Reshaping an antibody against a Rap1a immunity protein

The surface covered by this antibody Fv was largely helical, with a threonine and a leucine at its heart, acidic side chains along one stretch, and basic and nonpolar ones along another. It belonged to a Rap1a immunity protein domain-containing protein from Hoeflea marina.

Target sequence: MWKLAGMVLALVFSVGAAEEPKVTVGEWLTSMDQSEQEIWFAISGKSLDAANEYLKFKSQPPLFCIPPELDFNGTRYRSLFIELIKQHPEIASKDATEFEPFLLIALRNAFQCPSSK

Starting antibody: VH: QVQLQQSGADLVRPGASVKLSCTASGFDLSDSRMHWVKQRPEQGLEWIGRINPLARESKYAPKFQDKATLTADTSSNTAYLQLSSLTSEDTAVYYCGRNNSLPSWGQGTTLTVSS VL: DIVMTQSQKLMSTSVGDRVSITCKASQIVDDQLAWYQQKPGQSPKPLIYLATMKATGVPDRFTGSGSGTDFTLTINNVQSDDLADYFCLQHYSAPQTFGAGTKLELK

HC and LC mark the antibody's heavy and light chains, each numbered sequentially, and residues without a chain label are the target's. Every structure and binding outcome here was computed, and none was measured. The starting antibody served as the first lead.

1. The first mutant changed LC leucine 50 to threonine and LC methionine 53 to phenylalanine, both in CDR-L2. The leucine had rested against Leu29 and Thr30, and the methionine against Ile85 and Pro89. This mutant was predicted to bind more weakly and was dropped. It could not be placed reliably on the target. A smaller, more polar side chain and a more rigid one may have fitted these patches poorly, but neither could be blamed alone.

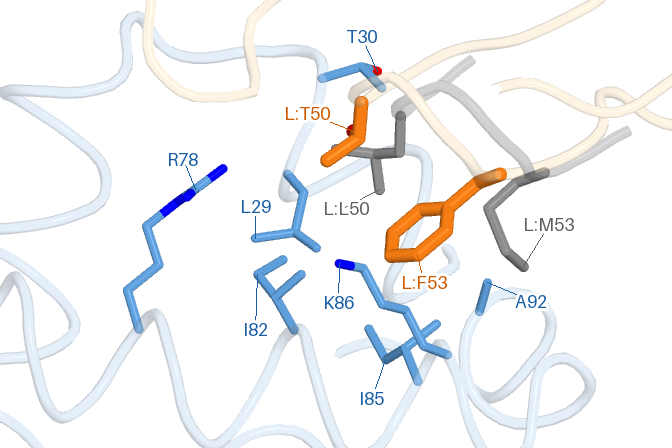
LC leucine 50 to threonine and LC methionine 53 to phenylalanine, with old side chains gray, new ones orange, and target residues including Leu29, Thr30 and Ile85 blue. Dashes in these pictures mark polar contacts in a single prediction; the discussion ignores those that don't recur across predictions.

2. Next came HC aspartate 28 to threonine in CDR-H1 and LC tyrosine 92 to leucine in CDR-L3. The aspartate had no stable partner, while the tyrosine lay against Gln34. The pair was predicted to bind more tightly and became the current lead. LC Leu92 kept the Gln34 contact, HC Thr28 remained free, and HC Asn100 gained a backbone hydrogen bond with Ser31. Shedding a negative charge near an acidic surface may have helped, though the swaps were not separated.

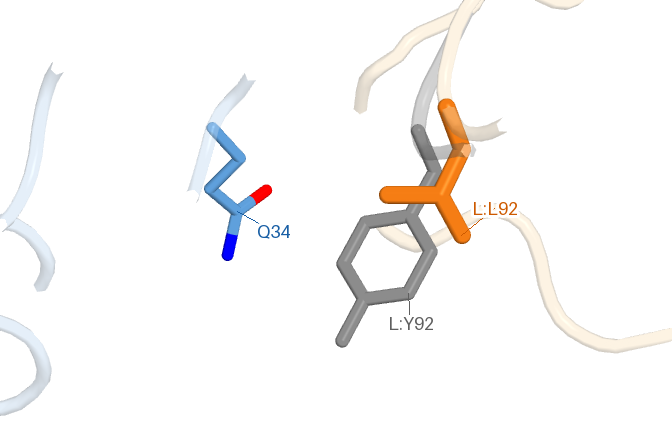
LC tyrosine 92 to leucine, beside target Gln34.

3. A single swap took LC alanine 51 to glutamate, at a CDR-L2 position with no lasting target contact. The mutant was predicted to bind much more weakly, so the current lead stood. The glutamate formed a salt bridge with Lys86, but HC Asn100 lost its hold on Ser31 and LC His91 came away from Thr30. The new ion pair may have come at the expense of the central fit.

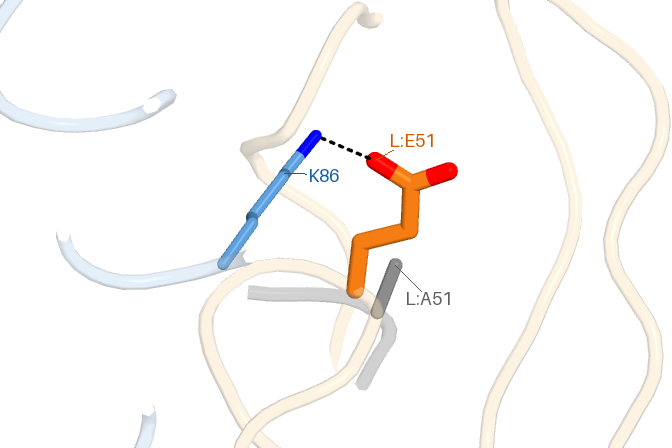
LC alanine 51 to glutamate, beside target Lys86.

4. LC alanine 51 to glutamate returned, alongside LC methionine 53 to glutamine, HC aspartate 31 to arginine and HC serine 32 to tryptophan. Of the old residues, only the methionine had steadily touched the target, at Ile85, Lys86 and Pro89. Predicted to bind more tightly, this mutant became the current lead. In CDR-H1, HC Arg31 paired with Glu20, HC Trp32 covered Val23 and Glu27, and HC Thr28 now hydrogen-bonded to Glu20. LC Glu51 again met Lys86, LC Gln53 only grazed the helix, and HC Asn100 again let go of Ser31. Since the glutamate alone had been harmful, the new CDR-H1 contacts plausibly supplied the gain.

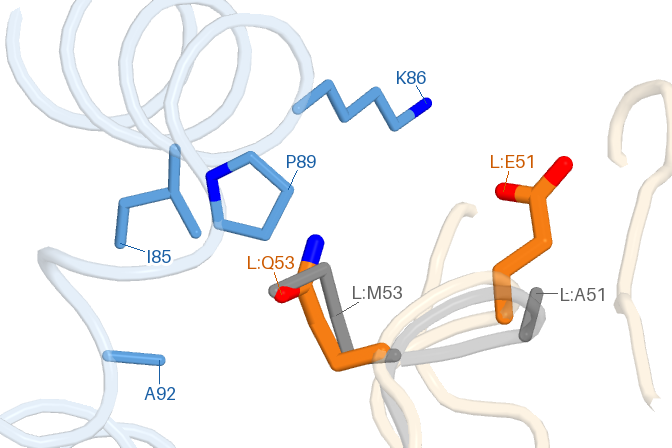
LC methionine 53 to glutamine and LC alanine 51 to glutamate, with target Ile85, Lys86, Pro89 and Ala92.

5. This mutant changed LC glutamine 53 to glutamate, where the amide had brushed Ile85, Lys86, Pro89 and Ala92. It was predicted to bind far more weakly and was set aside. The glutamate lay against Ile85, and HC Arg33 lost a salt bridge with Asp33. The two side chains were similar in shape, so the likely cost was holding a charge against a nonpolar residue without a compensating salt bridge.

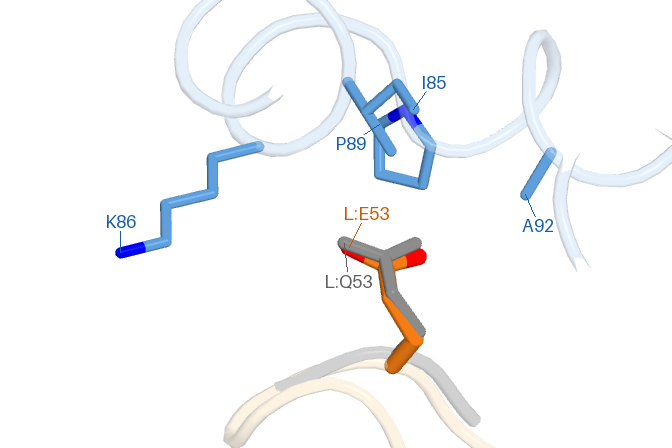
LC glutamine 53 to glutamate, with target Ile85, Lys86, Pro89 and Ala92.

6. HC glycine 26 to arginine and HC phenylalanine 27 to tyrosine came with LC histidine 91 to tyrosine and LC leucine 92 to histidine. The HC pair had skimmed the loop around Glu20, while the LC pair touched Thr30 and Gln34, respectively. The combination was predicted to bind more weakly and was not kept. LC Tyr91 stayed on Thr30, LC His92 added hydrogen bonds to Gln34, and HC Tyr27 leaned on Glu20. However, HC Arg50 lost its salt bridge with Asp33, which may have outweighed the additions.

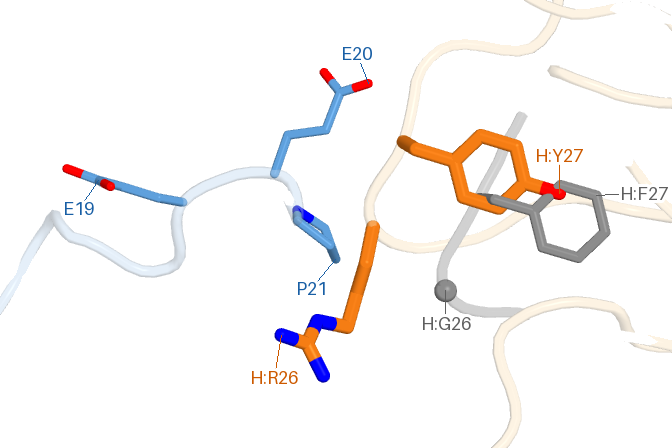
HC glycine 26 to arginine and HC phenylalanine 27 to tyrosine, near target Glu19, Glu20 and Pro21.

7. The swaps here were HC arginine 50 to aspartate, LC aspartate 31 to serine, LC glutamate 51 to arginine and LC threonine 52 to lysine. The first three residues had formed salt bridges with Asp33, Arg78 and Lys86, respectively, and the threonine had just reached Lys86. The mutant was predicted to bind much more weakly and was discarded. No dependable binding arrangement emerged. Probably the swaps removed complementary charges and set like charges opposite Asp33 and Lys86.

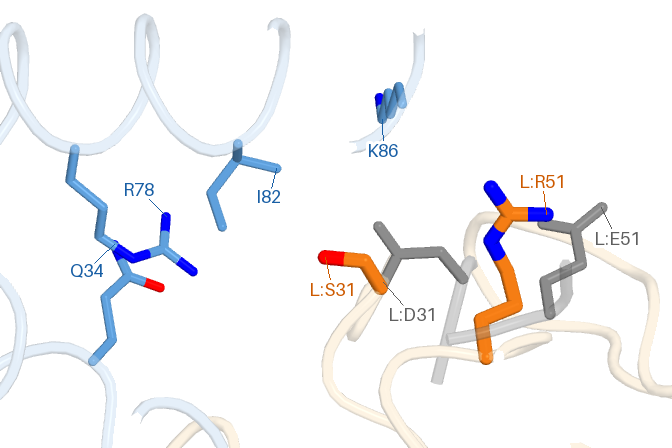
LC aspartate 31 to serine and LC glutamate 51 to arginine, with target Gln34, Arg78, Ile82 and Lys86.

8. Another mutant combined HC threonine 28 to isoleucine, HC arginine 50 to lysine, HC asparagine 99 to tyrosine and LC aspartate 30 to threonine. The threonine had bonded to Glu20, the arginine to Asp33 and the aspartate to Gln34. The asparagine, in CDR-H3, had hydrogen-bonded to Thr30 and the backbone of Glu27 and Ser31. This design was predicted to bind far more weakly, leaving the current lead in place. HC Lys50 and LC Thr30 preserved their predecessors' contacts, but HC Ile28 and HC Tyr99 scarcely reached the target. Lost hydrogen bonds at those positions were a likely cause.

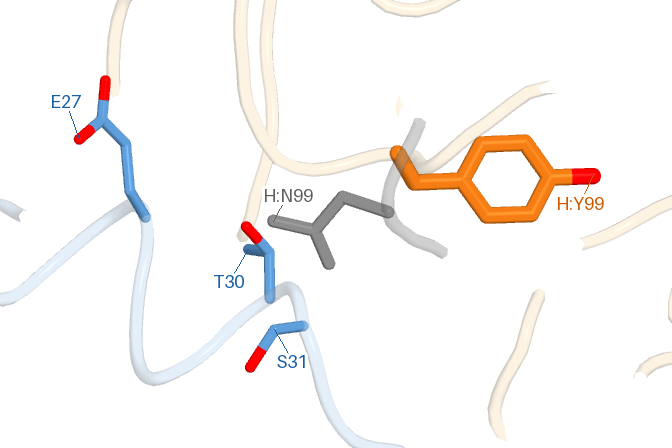
HC asparagine 99 to tyrosine, with target Glu27, Thr30 and Ser31.

9. In CDR-H3, HC proline 103 to aspartate replaced a residue with no regular target contact. The mutant was predicted to bind more tightly and took over as the current lead. The aspartate sat near Glu27, a like charge, so the contacts did not explain the gain. Removing proline's constraint on the loop backbone was one possible reason.

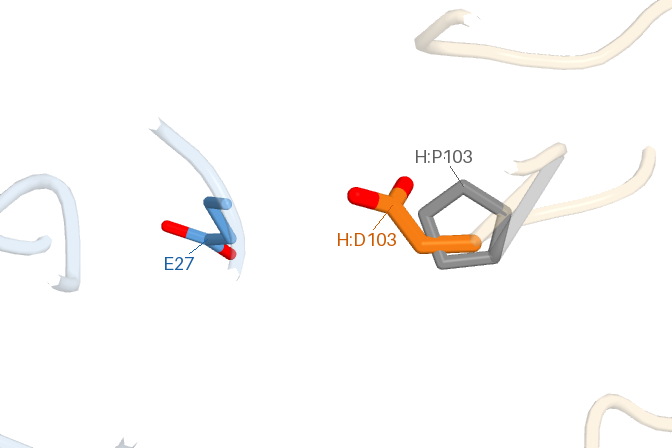
HC proline 103 to aspartate, near target Glu27.

10. HC phenylalanine 27 to tyrosine was then tried alone, where the ring had lightly touched Glu20. It was predicted to bind more weakly and was dropped. The tyrosine only brushed Glu20 and Pro21, while HC Arg50 lost Asp33 and HC Asn99 lost hydrogen bonds to Glu27 and Thr30. An extra hydroxyl at the rim apparently disturbed the centre.

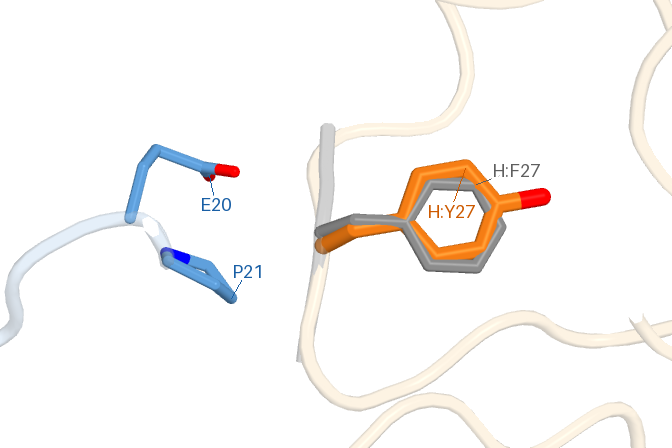
HC phenylalanine 27 to tyrosine, near target Glu20 and Pro21.

11. HC glycine 26 to phenylalanine and HC serine 101 to histidine accompanied LC aspartate 31 to glutamine and LC tyrosine 49 to threonine. The glycine had grazed Glu20 and Pro21, and the serine had hydrogen-bonded to Thr30. The aspartate had paired with Arg78, and the framework tyrosine had covered target Gly26. Predicted to bind much more weakly, the mutant went no further. Its position on the target was uncertain. Crowding at Thr30, a missing salt bridge and lost aromatic packing could each have contributed.

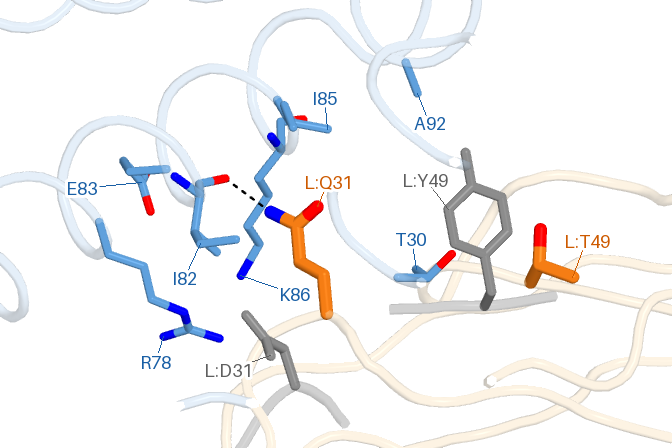
LC aspartate 31 to glutamine and LC tyrosine 49 to threonine, with target residues including Thr30 and Arg78.

12. This mutant joined HC phenylalanine 27 to histidine with LC leucine 50 to glutamate. The phenylalanine had skimmed Glu20, and the leucine had sat on Leu29 and Thr30. The pair was predicted to bind far more weakly, and the current lead held. No trustworthy complex was obtained. A charge on that largely nonpolar patch was a plausible cause, although LC Leu50 was never changed alone.

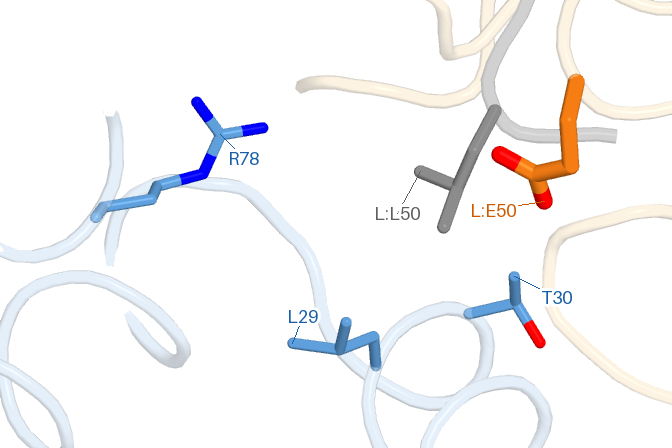
LC leucine 50 to glutamate, with target Leu29, Thr30 and Arg78.

13. HC serine 58 to isoleucine altered a CDR-H2 position with no steady partner. The mutant was predicted to bind about as tightly as the current lead, which stayed. The isoleucine found no partner either, and gains and losses elsewhere seemingly cancelled.

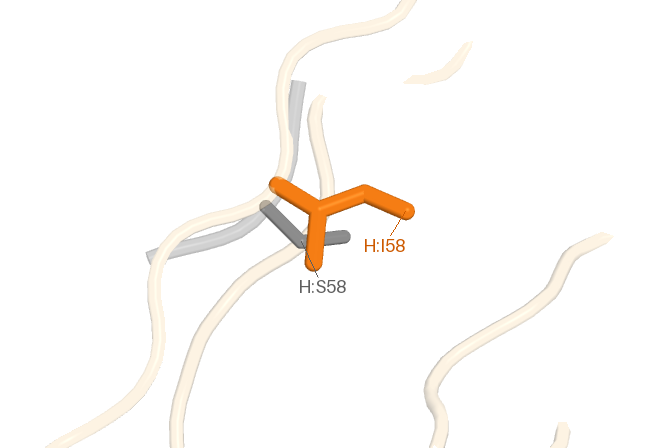
HC serine 58 to isoleucine, with no target residue close enough to draw.

14. In the same loop, HC alanine 55 to arginine replaced another residue clear of the target. Predicted binding was essentially unchanged, and the swap was not retained. Even the long arginine made no lasting contact, presumably remaining in solvent.

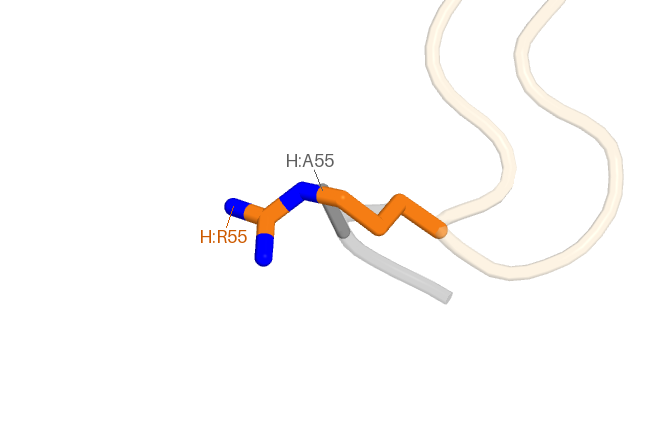
HC alanine 55 to arginine, with no target residue near enough to show.

15. HC alanine 55 to arginine was next paired with LC histidine 91 to tyrosine. Only the histidine had touched the target, at Thr30. This mutant was predicted to bind about equally well and did not replace the current lead. The arginine stayed free and the tyrosine only grazed Thr30. LC Tyr49 gained contact with Thr30 as LC Leu50 lost it, perhaps an even trade.

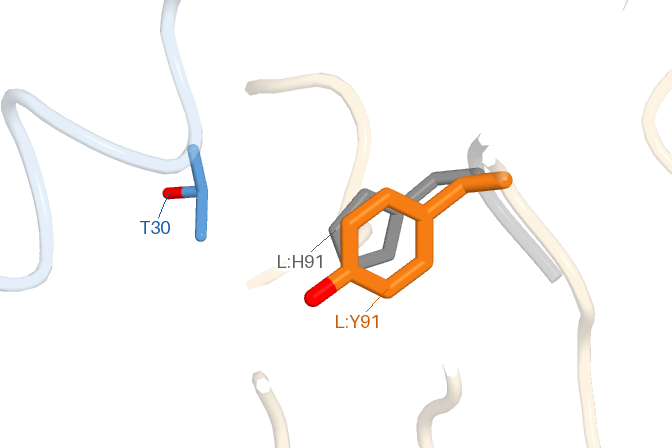
LC histidine 91 to tyrosine, beside target Thr30.

16. HC serine 30 to alanine came with HC alanine 55 to arginine, both at positions without stable target contacts. Predicted binding stayed about level, and neither swap was carried forward. The new side chains also left the target alone, which probably explained the indifference.

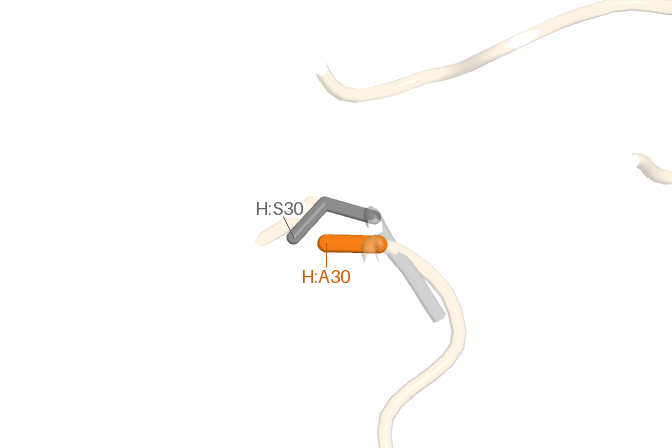
HC serine 30 to alanine, with no target residue within drawing range.

17. This mutant carried HC arginine 31 to lysine, HC arginine 98 to tyrosine, HC serine 101 to tyrosine and LC glutamate 51 to threonine. The arginines had paired with Glu20 and Glu27, the serine had bonded to Thr30, and the glutamate had paired with Lys86. It was predicted to bind much more weakly and was rejected. Those salt bridges disappeared, the antibody shifted, and HC Trp32 left Val23 and Glu27. Lost charge pairing, together with a bulky ring against Thr30, probably unseated it.

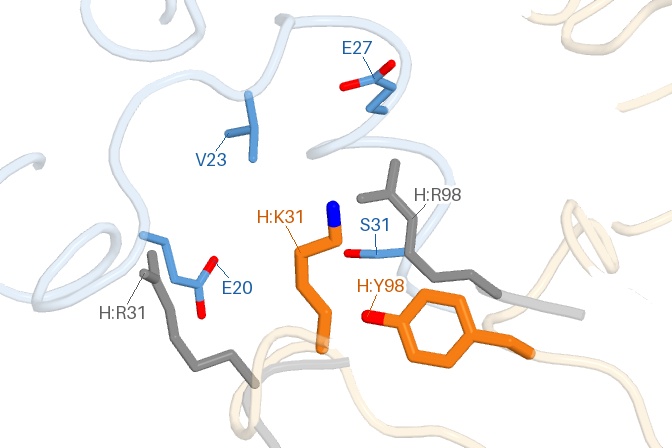
HC arginine 31 to lysine and HC arginine 98 to tyrosine, with target Glu20, Val23, Glu27 and Ser31.

The best design overall was mutant 9, which also carried the swaps of mutants 2 and 4. Its new residues were HC Thr28, HC Arg31, HC Trp32, HC Asp103, LC Glu51, LC Gln53 and LC Leu92. It was predicted to bind far more tightly than the starting antibody, with a confidently modelled interface.

Final antibody: VH: QVQLQQSGADLVRPGASVKLSCTASGFTLSRWRMHWVKQRPEQGLEWIGRINPLARESKYAPKFQDKATLTADTSSNTAYLQLSSLTSEDTAVYYCGRNNSLDSWGQGTTLTVSS VL: DIVMTQSQKLMSTSVGDRVSITCKASQIVDDQLAWYQQKPGQSPKPLIYLETQKATGVPDRFTGSGSGTDFTLTINNVQSDDLADYFCLQHLSAPQTFGAGTKLELK

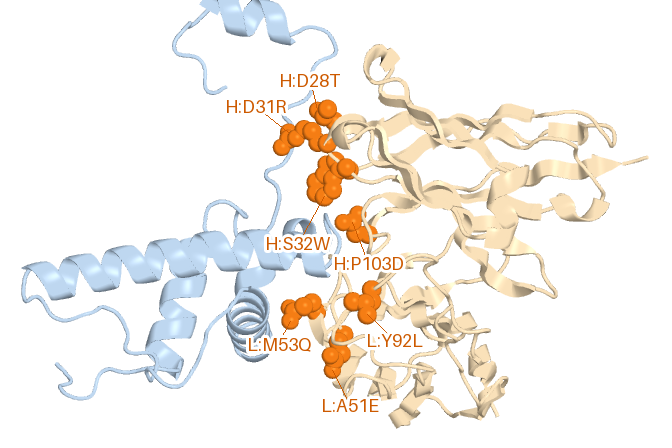
The whole final complex, with the target pale blue, the antibody pale orange, and side chains that differ from the start as orange spheres.

So what did this target want? At the centre, the predictions favored small polar side chains, with HC Asn99, HC Asn100 and HC Ser101 hydrogen-bonding around Thr30. Beside them they favored nonpolar or aromatic packing, from LC Leu50 on Leu29 and Thr30, LC Tyr49 on Gly26, and HC Trp32 on Val23 and Glu27. Around that core, they favored matched charges: HC arginines 31, 33, 50 and 98 facing the acidic Glu20, Glu27, Asp33 and Glu36, and LC Asp31 facing Arg78. Much of this picture came from grouped swaps, whereas the preferences for aspartate over proline at HC 103 and glutamine over glutamate at LC 53 were isolated.

The predictions argued against bulky rings at HC 99 and HC 101, acids at LC 50 and LC 53, tyrosine at HC 27, and reversing paired charges. They offered little reward for changing positions clear of the target. Nor was a new salt bridge enough in itself, since LC Glu51 was carried forward only in the company of other swaps.